# Designing a minibinder for a Flavobacterium DUF1573 protein

The target is a DUF1573 domain-containing protein from Flavobacterium, possibly just one domain of it: MKKIVLGSFLLASLAACSNKPEVAEMKFETEVVKVDTINQGDVIDTAFVFTNTGNADLIIKSAKASCGCTVADYPKEAVAPGQIGKVYAKFNSSGKRGKSIKTITIEANTSKPFTFLKIETFIKSPKATIAASSDTLKKRPSNSLKSKILKPVK

The starting design is a helical minibinder of 92 residues: SEYERYFRLMRRRIRRQERRFFRRLRRMRISDERKERIAEGINYYILKLRLMNQPFAEMVEKRANDDDLDDAIETLEREYRKALRRMRRLFQ

The site spans target strands carrying I101, T103, F114 and F116, with charged residues such as K102, E107 and E120 and loops around S66 and R97. The binder faces it with helix 2, helix 3 and the loop between them, while helix 1 starts out against the target's tail.

All structures and binding effects here are computed, and none is measured. Each round changes the reference, meaning the best design so far.

## Round 1: position 59

What happens when binder helix 2 changes from M to D at position 59?

Prediction: Binding is predicted to diminish sharply. M59 rests against target I101, whereas the aspartate variant has no reliable docked arrangement. A short, charged side chain probably makes a poor substitute beside this hydrocarbon. M59 stays.

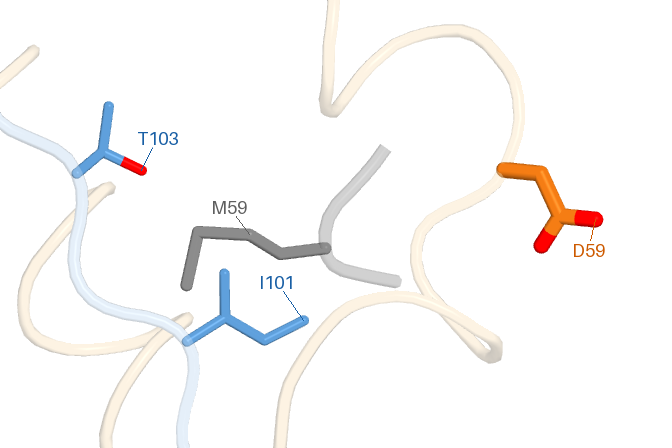
M to D at position 59 overlaid on the reference pose near I101 and T103, with the old side chain gray, the new one orange and target residues blue. Throughout, dashed lines are the polar contacts of just the one model drawn; the discussion ignores those that don't recur across predictions.

## Round 2: position 52

How does M to E at position 52, also in helix 2, fare?

Prediction: The substitution is expected to reduce affinity greatly. Binder M52 lies against target F116, and with glutamate no dependable pose emerges. The aromatic ring likely needs a nonpolar neighbour, so M52 is kept.

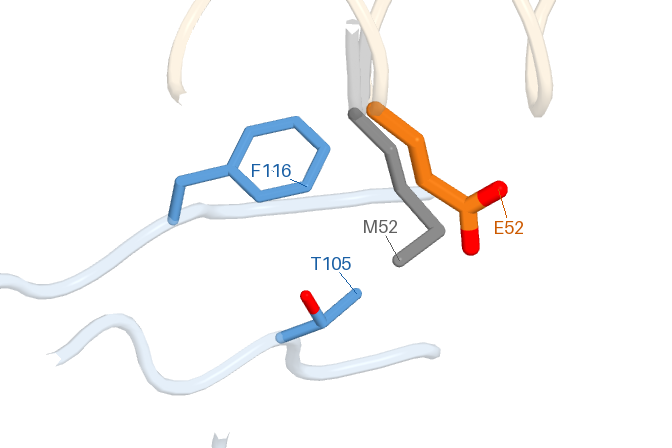
M to E at position 52, with target T105 and F116.

## Round 3: positions 75 and 78

What follows from T to S at position 75 with R to E at position 78, both in helix 3?

Prediction: The modelled interaction gets stronger. Binder T75 touches target S66 and hydrogen-bonds to its backbone, while serine only grazes it. Neither residue at 78 holds a steady contact, and binder Y44 stops leaning on target E107. These contacts do not explain the gain, and neither substitution can be credited alone. Both enter the reference.

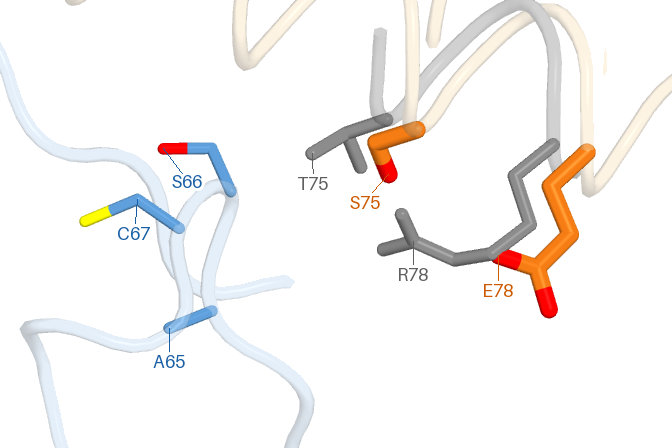
T to S at position 75 and R to E at position 78, with target A65, S66 and C67.

## Round 4: positions 2 and 68

What about E to W at position 2 in helix 1, with D to M at position 68 in helix 3?

Prediction: The pair is predicted to impair binding. The binder docks differently, and its position 2 leaves the target's tail to meet S62, K64, T105 and F114. Binder D68 hydrogen-bonds to target S100 and the I101 backbone and forms a salt bridge with K102, but methionine finds no lasting partner. That loss may outweigh the tryptophan's gains. Neither substitution is kept.

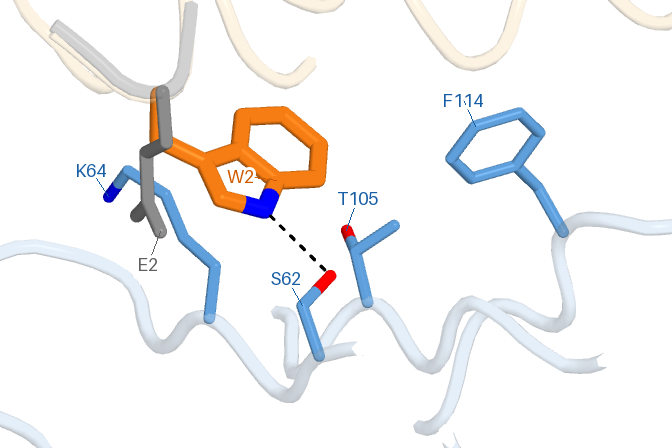
E to W at position 2 near target S62, K64, T105 and F114, with the old binder overlaid on the new pose.

## Round 5: positions 65 and 74

What comes of N to E at position 65 in the loop, with E to D at position 74 in helix 3?

Prediction: The modelled interaction gets much weaker. The side chain of binder N65 hydrogen-bonds to the target backbone at R97 and K99. Glutamate keeps only the main-chain bond to K99, plausibly because it lacks an amide donor. Binder D74 gains a salt bridge with target K148, but the pair is dropped.

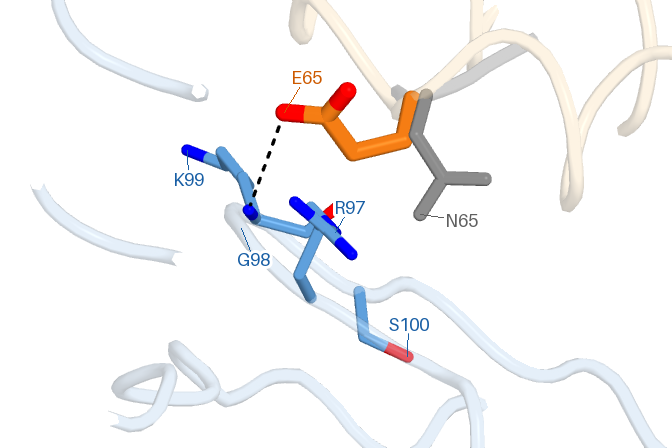
N to E at position 65, with target R97, G98, K99 and S100.

## Round 6: position 48

How does helix 2 respond to K to I at position 48?

Prediction: A large drop in affinity is expected. Both side chains touch target F114, but with isoleucine, binder Y44 loses that ring. Lysine's long, flexible stem may help its neighbour fit. K48 remains.

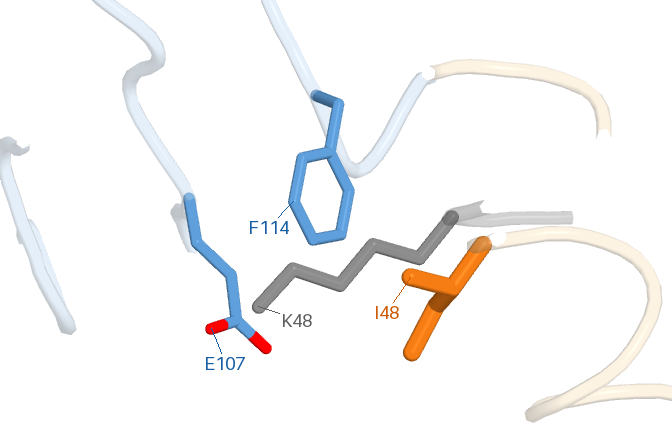
K to I at position 48, with target E107 and F114.

## Round 7: positions 47 and 65

What results from L to W at position 47 in helix 2, with N to Q at position 65 in the loop?

Prediction: Together they are predicted to diminish binding. Binder W47 reaches target K112 as well as P113, and Q65 keeps the side-chain hydrogen bonds but loses the main-chain one to target K99. The pose shifts: binder K48, L51 and M52 gain contacts, while Y44 loses target E107, P113 and F114. Either larger side chain could cause the shift, and neither is retained.

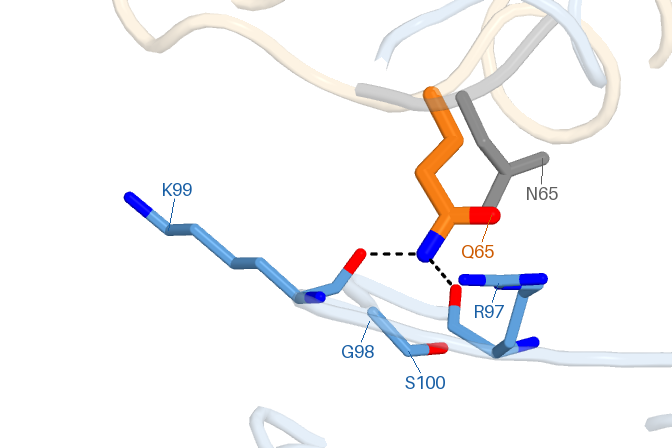
N to Q at position 65, with target R97, G98, K99 and S100.

## Round 8: positions 59 and 74

Where do M to N at position 59 and E to R at position 74 lead?

Prediction: They are expected to reduce affinity severely. In the reference, binder M59 meets target I101 and E74 only brushes K148; the variant cannot be placed with confidence. In light of round 1, a short polar residue at 59 is the likelier cause, though arginine may contribute. The reference stands.

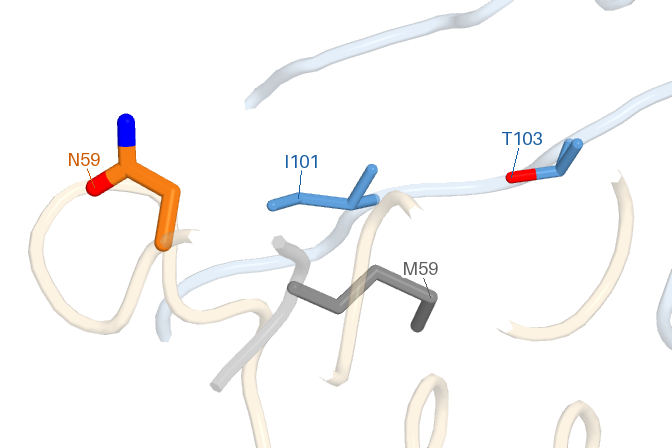
M to N at position 59 overlaid on the reference pose, with target I101 and T103.

## Round 9: positions 44 and 68

What is the effect of Y to F at position 44 in helix 2, with D to Y at position 68?

Prediction: This combination is predicted to impair binding heavily, and no trustworthy pose appears. Phenylalanine lacks the hydroxyl that links binder Y44 to target E107, and tyrosine lacks the charge that pairs binder D68 with target K102. Either loss could matter. Both original residues stay.

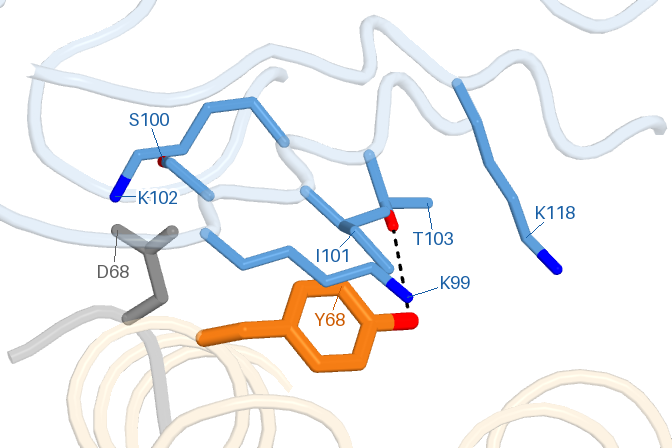
D to Y at position 68, with target S100, I101, K102 and nearby residues.

## Round 10: position 59

How does M to I at position 59 compare?

Prediction: The modelled interaction becomes far weaker. Isoleucine still meets target I101, but binder Y44, F56 and N65 lose close contact with target P113, S66 and K99, respectively. Taken with the aspartate and asparagine results, this suggests that methionine's length and flexibility matter beyond its nonpolar character. M59 is retained.

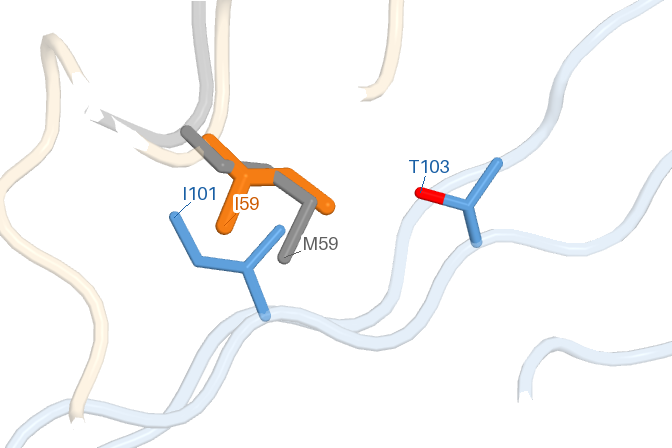
M to I at position 59, with target I101 and T103.

## Round 11: positions 42 and 62

What do I to Y at position 42 and K to Q at position 62 do in helix 2?

Prediction: Expected affinity is essentially unchanged. Binder position 42 has no steady partner either way. Binder K62 pairs with target E120 but sits near the positive K118; glutamine hydrogen-bonds to both and still touches I101. Losing an attraction and a repulsion may roughly balance. The reference is unchanged.

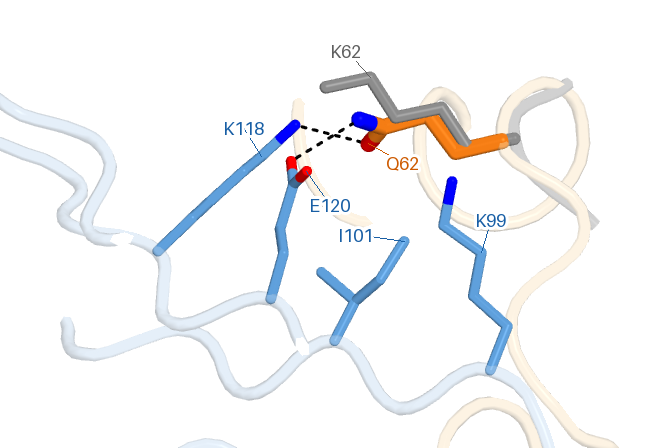
K to Q at position 62, with target K99, I101, K118 and E120.

## Round 12: position 62

And what about K to R at position 62?

Prediction: Arginine is predicted to diminish binding. It preserves the target I101 contact and E120 salt bridge, but its charge now lies near target K34 and K99 instead of K118. The bulkier cation may fit these positive surroundings less well than lysine or neutral glutamine. K62 stays.

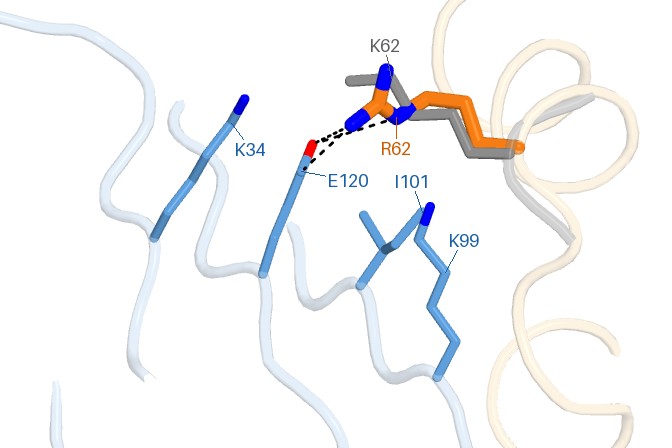
K to R at position 62, with target K34, K99, I101 and E120.

## Round 13: position 56

What does F to Y at position 56 in helix 2 bring?

Prediction: The substitution is expected to enhance affinity. Both rings lie against target S66 and T103, and binder K48 gains a salt bridge with target E107. The hydroxyl may suit these polar neighbours, although it shows no hydrogen bond of its own. Y56 joins the reference.

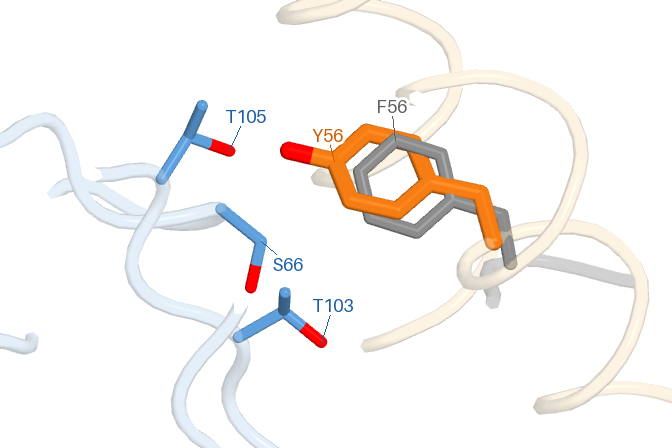
F to Y at position 56, with target S66, T103 and T105.

## Round 14: positions 48 and 71

How does K to I at position 48 fare alongside D to R at position 71 in helix 3?

Prediction: Binding is predicted to diminish greatly, with no convincing pose. Binder K48 now engages target E107 as well as F114, and D71 touches C67. Isoleucine cannot form the salt bridge and already fared badly alone, so arginine's share is unknown. Neither is adopted.

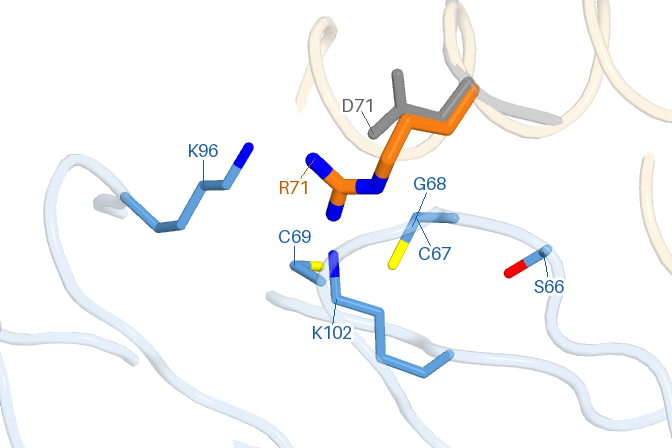
D to R at position 71 overlaid on the reference pose, with target S66, C67, K96 and K102.

## Round 15: position 55

What follows from P to V at position 55, within helix 2?

Prediction: Valine is predicted to boost binding greatly. Like proline, it contacts target F116, and binder L47 now reaches target F114. Valine restores a backbone NH, which may let the helix settle better along the aromatic patch. V55 is carried forward.

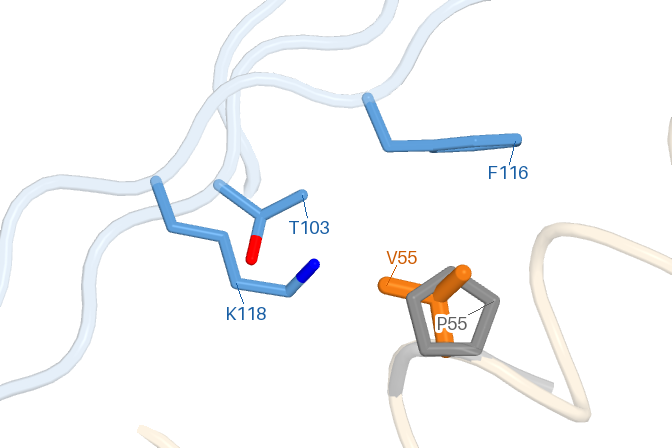
P to V at position 55, with target T103, F116 and K118.

## Round 16: position 48

What happens with K to S at position 48?

Prediction: The modelled interaction weakens substantially. Serine touches target P113 and F114 but loses the E107 salt bridge. Binder M52 and D71 gain contacts, yet Y44 and L47 both lose target F114. As with isoleucine, lysine's reach seems needed to organize this patch. K48 stays.

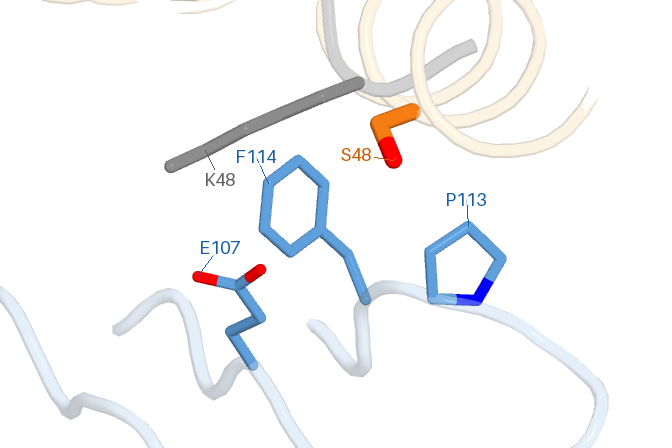
K to S at position 48, with target E107, P113 and F114.

## What this target wants

The best design comes from round 15 and combines binder V55, Y56, S75 and E78: SEYERYFRLMRRRIRRQERRFFRRLRRMRISDERKERIAEGINYYILKLRLMNQVYAEMVEKRANDDDLDDAIESLEEEYRKALRRMRRLFQ

Its interface is confidently modelled, and its predicted binding is far stronger than the starting design's.

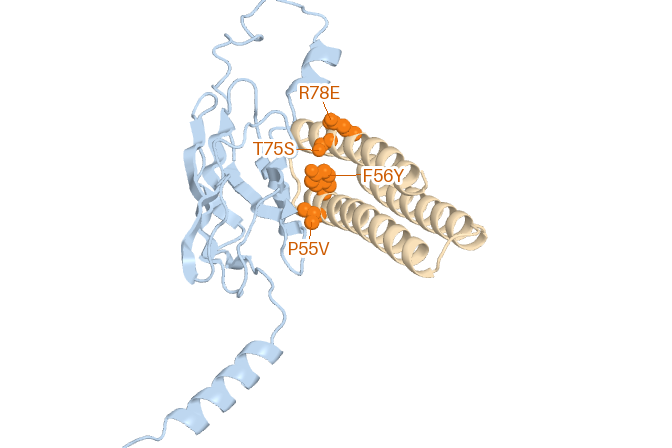
The final complex, with the target pale blue, the binder pale orange and side chains that differ from the start as orange spheres.

The predictions favor a largely nonpolar face on binder helix 2: L47, L51, M52 and V55 over target F114 and F116, flexible M59 against I101, and Y56 beside S66 and T103. At its edge, binder Y44 and K48 each combine contact with target F114 and a polar link to E107.

The favored design also retains polar anchors, binder N65 on the target's R97 and K99 backbone and D68 at S100 and K102, although their replacements appear only in paired substitutions. Binder S75 lies against target S66, and E78 pairs with K64 in the final model. Binder position 62 appears to accept lysine or glutamine.

On the binder, the predictions argue against glutamate at 52, short polar residues or isoleucine at 59, isoleucine or serine at 48, arginine at 62 and proline at 55.